# An antibody Fv against a DUF1653 domain-containing protein

Target, a DUF1653 domain-containing protein from unclassified Caudoviricetes: MTNNPITTSRVLHYKPRNTNYRMLHHNVKIKSSDGSWELGCVYQDKDSGNIYTRPYSMFDIGNWEIVK

Starting Fv, numbered sequentially along each chain: VH: EVQLQESGPSLVKPSQTLSLTCSVTGDSVTDNTWNWIRKFPGNKLEYMGYISLFGSTNYNPSLKSRISITRDTSKNQYYLQLNSVTTEDTATYYCARTGRDVGLAYWGQGTTLTVSS VL: DVLMTQTPLSLPVSLGDQASISCRSSQSLIDDFGDNALEWYLQKPGQSPKLLIYKASERASGVPDRFSGSGSGTDFTLKISRVEAEDLGVYYCFQFLNNKITFGAGTKLELK

In silico complex, binder last:
């Protein structure tokens, strides 16, 4: 059970850069350089088309706005 | 190009509500984040708050009980309301748009509002 | 709760001097993409504030290269290599990370 609403989001807004992202995949296993696996997501900047991956734990929730 | 222009009264009495309008051209109020900032006598700047492209608001905690930021998409305007004003609210008020990768890229010219009996 | 400490508050100079203004944050301003959410603004008398530097060190369009920004995390500096008359006014640092959006107190750059 998760209380992080980012895990079900479809669009995010990043406030400090004023950028918007479409969520491409959720619940992705991301391998860290220390050999561990973390759950995260794959998302795309709607303007540039750049694709990013990030563990859910690395979202600073105060800087992100869930659009829907 | 994007242009912002503040309008409203130049004088408000204590205890009343301050109401200002920012008229936007060259962009839609639904496409970006729109801010209010004020400058006090003595050159102190205070960030007041914003309304996001999705209609969510973020207010300076020192103003949270008194401030309201709204928009009207049909007029392409956004608004500042500040309740229960005192003489300490005398300032020049600016509207500004957030830019890509920058905080406050486009500013209006400012409007001076005095709170006095 | 982010505290921004800007020093000095007043900076008297002669034209041609180098000027240096400090801004210090109580918390790191590095955002989720590795950029500093720290900007410098200049407000000249009778004008609206104008962006000089974004991401701590990037000059905005049209800003002369005598302006440079440096620092990362919590400690930031704006330098003017040779002050000109058009540089006089009040300089502000500004941060917009973690929902606590604040200006520094300002530094008035003025002739001796």
């Amino acid at each position: 059970m998760t209380n992080n609403p980012i895990t079900t989001s479809r669009v995010l807004h990043y406030k400090p850069r004023n950028t918007n992202y479409r969520m491409l995949h959720h619940n992705v296993k991301i391998k860290s350089s220390d050999g561990s696996w973390e759950l995260g997501c794959v998302y795309q900047d709607k303007d540039s088309g750049n694709i990013y991956t990030r563990p859910y734990s690395m979202f600073d929730i105060g800087n992100w706005e869930i659009v829907k | 190009e994007v242009q912002l222009q503040e309008s409203g009264p130049s004088l408000v009495k204590p205890s009343q509500t301050l109401s200002l309008t920012c008229s936007v051209t060259g962009d839609s109020v639904t496409d970006n984040t729109w801010n209010w900032i004020r400058k006090f006598p003595g050159n102190k700047l205070e960030y007041m708050g914003y309304i996001s492209l999705f209609g969510s608001t973020n207010y300076n905690p020192s103003l949270k009980s008194r401030i309201s930021i709204t928009r009207d998409t049909s007029k392409n305007q956004y608004y500042l309301q500040l309740n229960s004003v005192t003489t300490e609210d005398t300032a020049t008020y600016y509207c500004a748009r957030t830019g890509r990768d920058v905080g406050l890229a486009y500013w209006g010219q400012g409007t001076t509002l005095t709170v006095s009996s | 709760d982010v505290l921004m400490t800007q020093t000095p508050l007043s900076l008297p100079v002669s034209l041609g001097d180098q000027a240096s203004i400090s801004c210090r944050s109580s918390q790191s301003l590095i955002d989720d993409f590795g950029d500093n959410a720290l900007e410098w603004y200049l407000q000249k008398p009778g004008q609206s504030p104008k962006l000089l530097i974004y991401k701590a060190s990037e000059r905005a369009s049209g800003v002369p290269d005598r302006f440079s920004g440096s620092g990362s995390g919590t400690d930031f500096t704006l330098k003017i290599s040779r002050v000109e008359a058009e540089d006089l006014g009040v300089y502000y640092c500004f941060q917009f990370l973690n929902n606590k959006i604040t200006f520094g107190a300002g530094t008035k750059l003025e002739l001796k």

All complexes were modelled, and the binding outcomes drawn from them are predictions rather than measurements.

## CDR-H3 and the light-chain aromatics

The first step combined heavy T98H, R100N and D101E with light F96Y, and ranked worse than the start. Heavy Arg100 had formed salt bridges with target Asp45 and Asp47, which a neutral asparagine cannot do. That was a plausible cost, but the variant could not be placed reliably, and no edit was isolated.

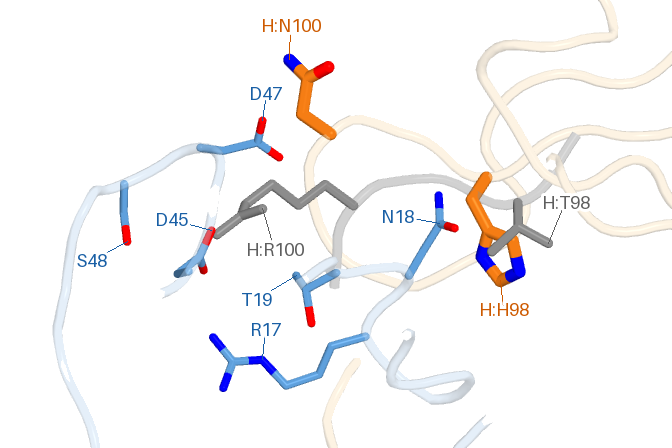
Heavy R100N and T98H, laid onto the earlier pose near target Asn18, Asp45 and Asp47, with old side chains gray, new ones orange and target residues blue. In every panel, a dashed line is a polar contact in that particular model; the text counts only contacts that most of the models share.

With light F33Q alone, predicted affinity fell. Light Phe33 had nestled against target Tyr14, Arg17, Tyr21, Tyr52 and Trp64. The variant gave no dependable pose, though a flexible, polar glutamine probably suited this largely aromatic pocket poorly.

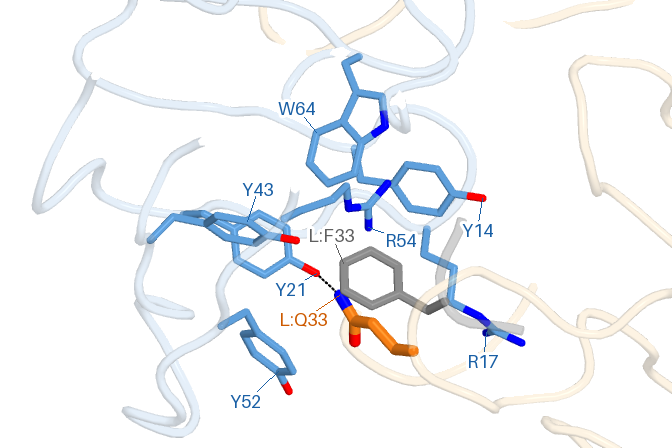
Light F33Q among target Tyr14, Tyr21, Tyr52 and Trp64.

## The heavy chain at target Asn18 and Glu65

Heavy N32D ranked better and became the working design. Aspartate kept the hydrogen bond that asparagine had made to target Asn18, and neighbouring heavy Thr33 gained one to the same residue, which may explain the improvement.

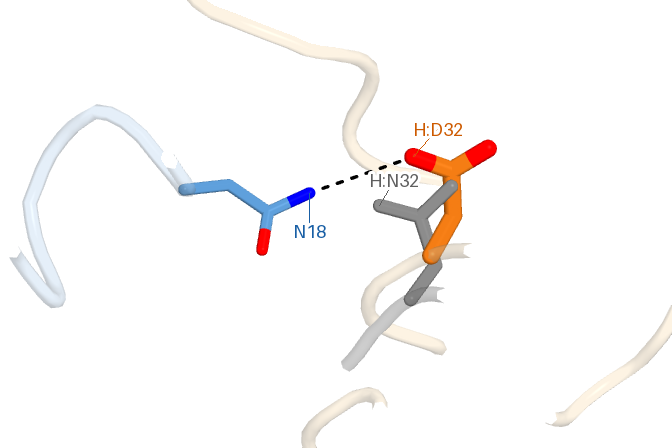
Heavy N32D beside target Asn18.

The next step made the reversion heavy D32N along with heavy S52N, F54Y and G103Y. Computed binding went up, and all four were carried forward. Heavy Asn52 hydrogen-bonded to target Glu65, which serine had only grazed in the working design. Heavy Tyr54 kept the ring against target His13 and Val67 while adding a hydrogen bond to target Asn20. Heavy Asn32 still bonded to target Asn18, and heavy Tyr103 brushed target Lys15 and Pro16. Longer polar reach from CDR-H2 may have helped, but the credit could not be divided.

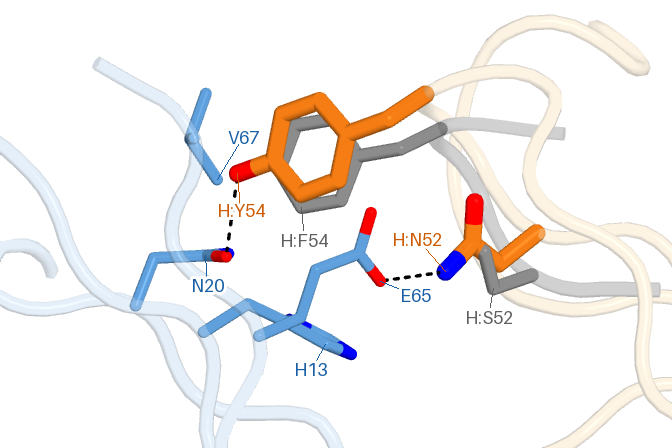
Heavy F54Y and S52N with target His13, Asn20, Glu65 and Val67.

## The light chain at target Tyr14, Pro16 and Trp64

Light F33V was predicted to bind far more weakly. Where phenylalanine had filled the aromatic pocket, valine only skimmed target Tyr14, Arg17 and Arg54. Taken with the glutamine result, this suggested that the pocket needed a ring's size and flat face as well as hydrophobicity.

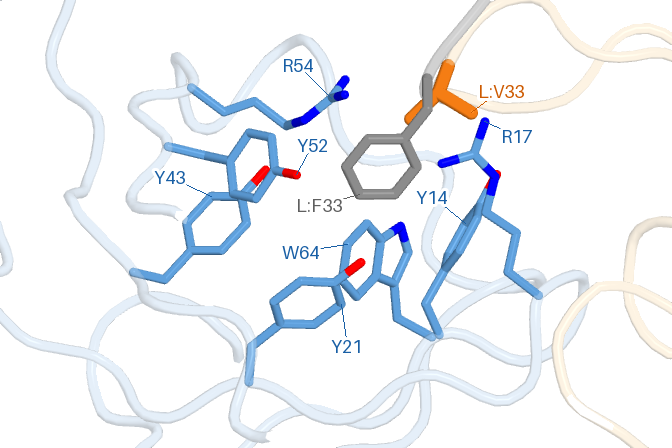
Light F33V with target Tyr14, Arg17, Tyr21, Tyr52, Arg54 and Trp64.

Light F96G sent computed binding sharply down. The phenylalanine had rested on target Pro16, a favourable pairing of rings that glycine cannot offer. Light Leu97 picked up packing against that proline, apparently too little to compensate, and glycine may also have loosened the loop.

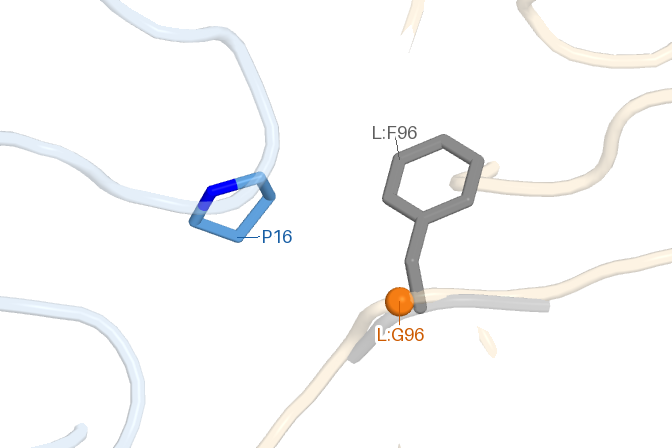
Light F96G next to target Pro16.

For heavy V102I and A105G with light D32E and F96Y, the predicted effect was negative. Neither heavy position held a lasting target contact before or after, and light Tyr96 still lay against target Pro16. Light Glu32 kept most of the aspartate's network but lost a side-chain hydrogen bond to target Tyr14. Its extra length may have fitted less well, though the cause remained unresolved.

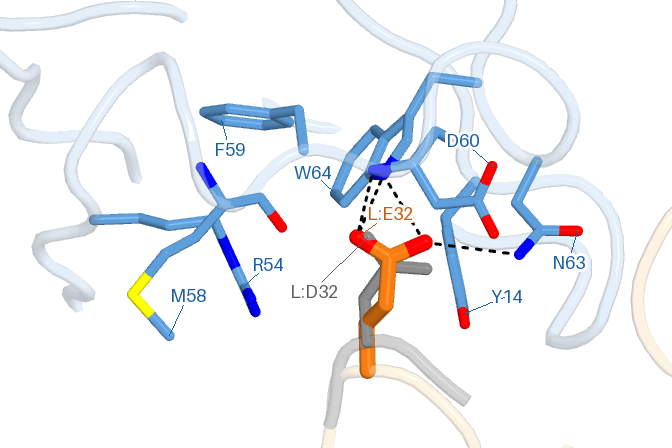
Light D32E with target Tyr14, Arg54, Asp60, Asn63 and Trp64.

## Around target Arg17

Heavy D31S, L53G and A105G came with light D35E. Predicted affinity rose, and this variant became the working design. The edited residues did not explain the gain: light Glu35 gave up the aspartate's salt bridge to target Arg17, heavy Gly53 lost faint contacts with target His13 and Asn20, and the other two had no stable contact. Elsewhere, heavy Tyr103 settled onto target Pro16, while backbone hydrogen bonds linked light Asn36 to target Arg17 and heavy Thr98 to target Asn18. Other contacts disappeared, so the loops may have reseated.

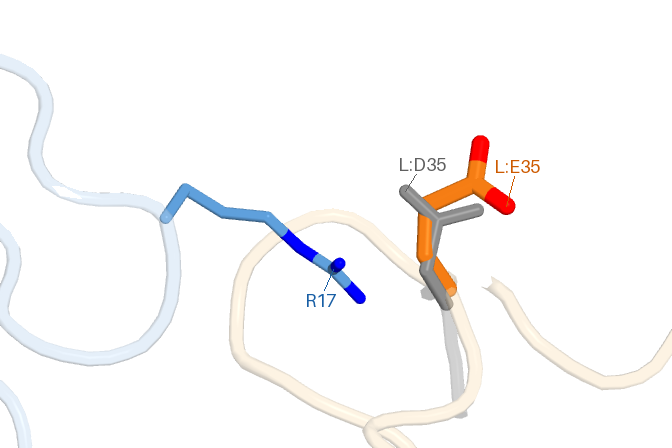
Light D35E beside target Arg17.

Light N36V left predicted affinity about level and was not kept. The hydrogen bond to target Arg17 survived, presumably because it used the binder's backbone.

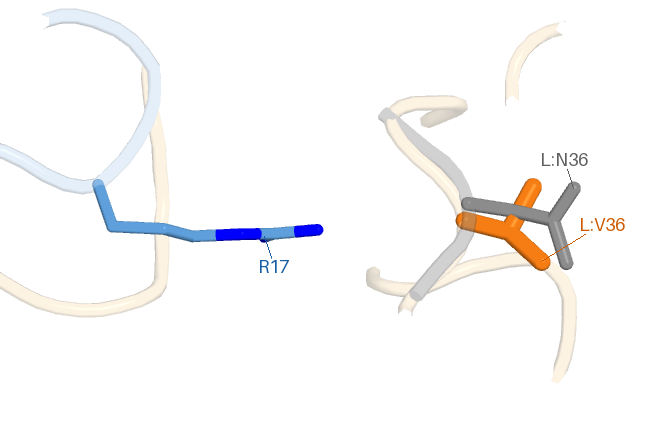
Light N36V near target Arg17.

Heavy G99A ranked about the same, so the working design stood. Alanine, like glycine, made only glancing contact with target Arg17 and Asn18. Heavy Asp101 gained a salt bridge to that arginine while light Asn36 and Lys55 lost their contacts with it, changes that may have offset each other.

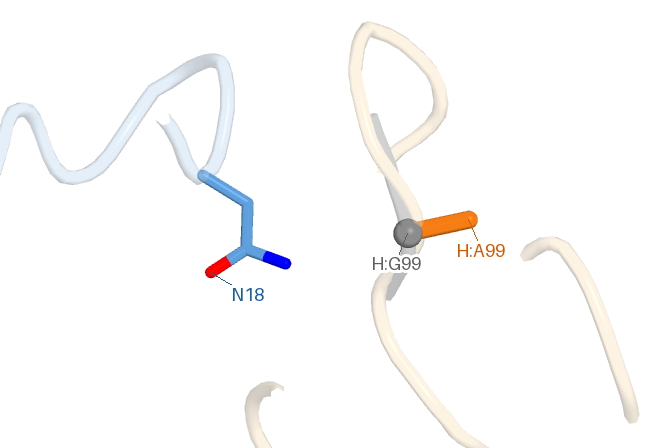
Heavy G99A near target Asn18.

## CDR-H2 and the light-chain loops

Heavy N52Y and Y54V, together with light D32N and L97M, ranked far worse. Heavy Val54 lost the tyrosine's hold on target His13, Asn20 and Val67, although heavy Tyr52 reached the first two. Light Asn32 kept its backbone hydrogen bonds but lacked the aspartate's side-chain bonds to target Tyr14 and Asn63. Light Met97 stayed peripheral. Either the lost ring or the thinner polar network could have contributed.

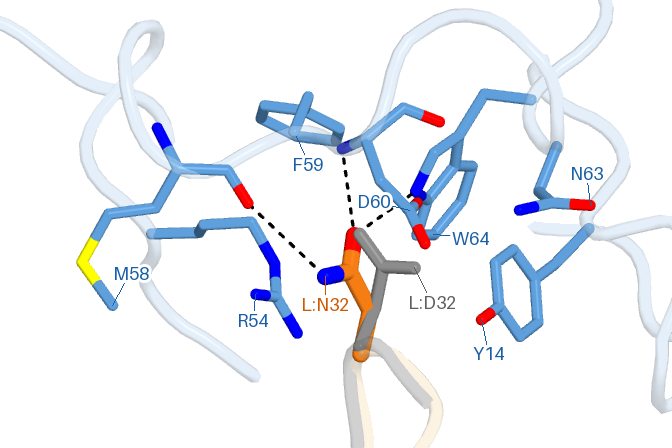
Light D32N among target Tyr14, Arg54, Asp60, Asn63 and Trp64.

With heavy T98S and light F33I, K55G and N98D, predicted affinity fell steeply. Light Ile33 met target Tyr14 and Arg17 but missed the pocket's other rings. Light Asp98 put a negative charge near target Asp60, where asparagine had made a hydrogen bond. Light Gly55 lost packing against target Arg17, and heavy Ser98 lost the backbone bond to target Asn18, so every edit carried a possible cost.

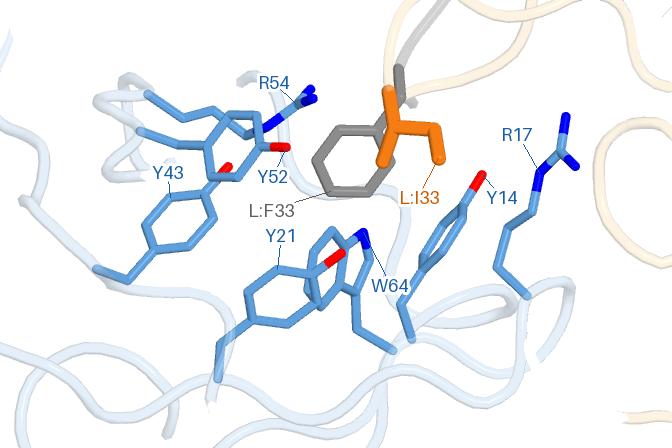
Light F33I with target Tyr14, Arg17, Tyr21, Tyr43, Tyr52 and Trp64.

The step joining heavy N32S, Y54I and S56G to light N99V had a strongly negative predicted effect. Heavy Ser32 preserved the hydrogen bond to target Asn18, but heavy Ile54, like valine earlier, reproduced none of the tyrosine's contacts. Heavy Gly56 had no hydroxyl for target Glu65, and light Val99 no longer lay against target Lys15. Weakened CDR-H2 contacts were probably part of the cause.

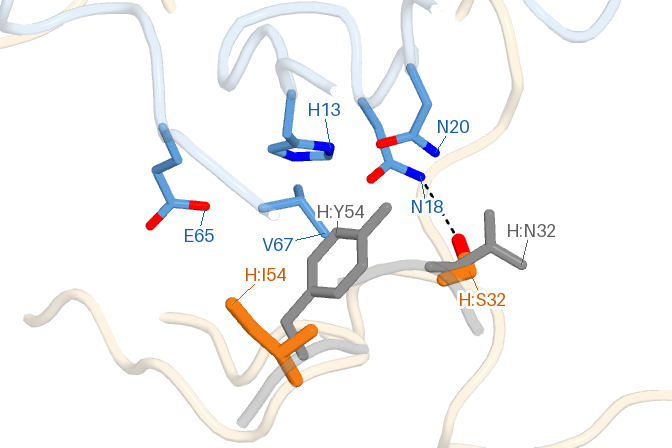
Heavy Y54I and N32S with target His13, Asn18, Asn20, Glu65 and Val67.

## The CDR3 loops and CDR-L1

Heavy D101Q with light A37Y, F96W and N99Q was predicted to bind much more weakly. In the working design, heavy Asp101 had paired backbone to backbone with target Arg17, and light Phe96 and Asn99 had covered target Pro16 and Lys15. Larger side chains may have crowded this stretch, but no trustworthy pose emerged to show it.

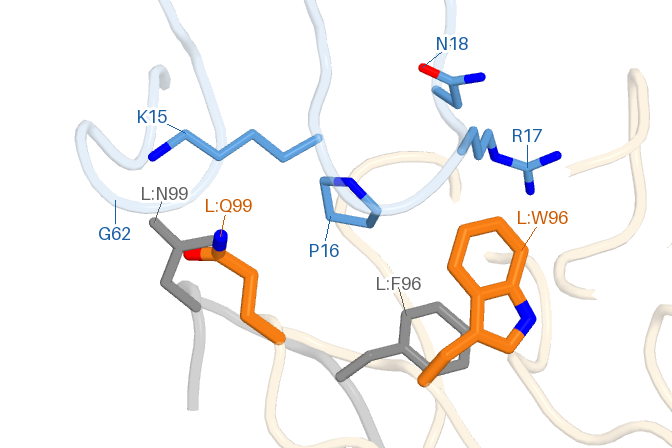
Light F96W and N99Q near target Lys15, Pro16 and Arg17.

Heavy R100K plus light D32E, F33W and F96W drove computed binding far down. Each edit preserved charge or aromatic character while changing shape at an established contact. Chemical similarity apparently did not suffice in combination, though the binding geometry was too uncertain to say where it failed.

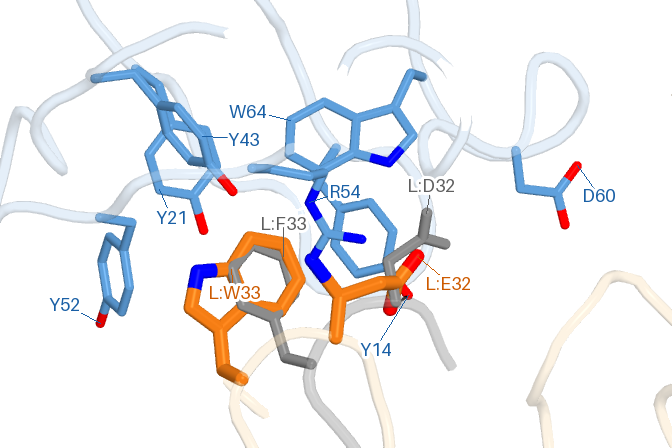
Light D32E and F33W among target Tyr14, Tyr21, Tyr52, Asp60 and Trp64.

Light N36D made little difference to computed binding and was not adopted. As with valine, the backbone hydrogen bond to target Arg17 persisted, suggesting that this side chain mattered little.

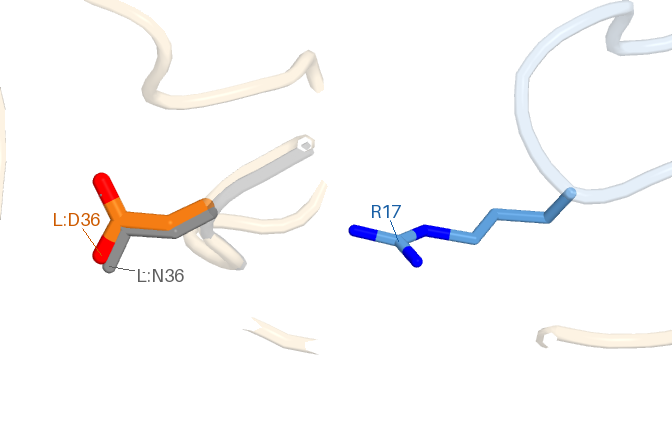
Light N36D beside target Arg17.

## The whole interface

The best design came from the eighth step and ranked far better than the start, with a confidently predicted interface. It carried heavy D31S, S52N, L53G, F54Y, G103Y and A105G, plus light D35E.

Its sequence: VH: EVQLQESGPSLVKPSQTLSLTCSVTGDSVTSNTWNWIRKFPGNKLEYMGYINGYGSTNYNPSLKSRISITRDTSKNQYYLQLNSVTTEDTATYYCARTGRDVYLGYWGQGTTLTVSS VL: DVLMTQTPLSLPVSLGDQASISCRSSQSLIDDFGENALEWYLQKPGQSPKLLIYKASERASGVPDRFSGSGSGTDFTLKISRVEAEDLGVYYCFQFLNNKITFGAGTKLELK

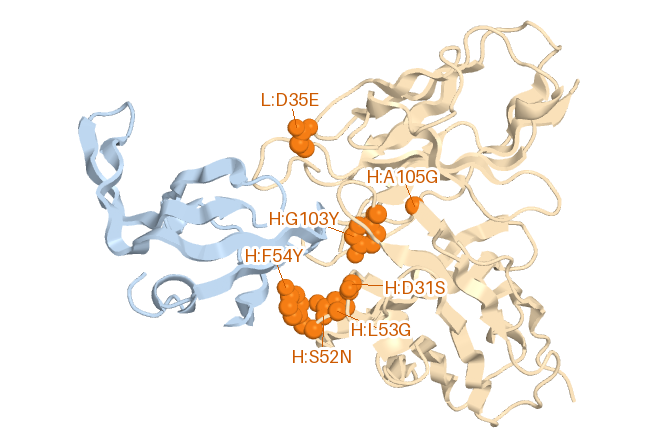
The final complex, with the target pale blue, the binder pale orange and side chains that differ from the start as orange spheres.

On the light chain, the predictions favored Phe33 in the target's aromatic pocket and Phe96 against target Pro16, both supported by single edits. Combined edits also pointed to light Asp32, hydrogen-bonding to target Tyr14, Asn63 and Trp64, and to neutral light Asn98 beside target Asp60.

On the heavy chain, where the evidence came mostly from combinations, they favored Tyr54 across target His13 and Val67, small hydrogen-bond donors at 52 and 56 for target Glu65, a polar residue at 32 for target Asn18, and Arg100 facing target Asp45 and Asp47.

Light 36 tolerated valine and aspartate, and heavy 99 tolerated alanine, without predicted gain. The predictions argued against removing the rings at light 33 and 96 and, less directly, against branched aliphatic residues at heavy 54, glutamate or asparagine at light 32, and larger rings at light 96.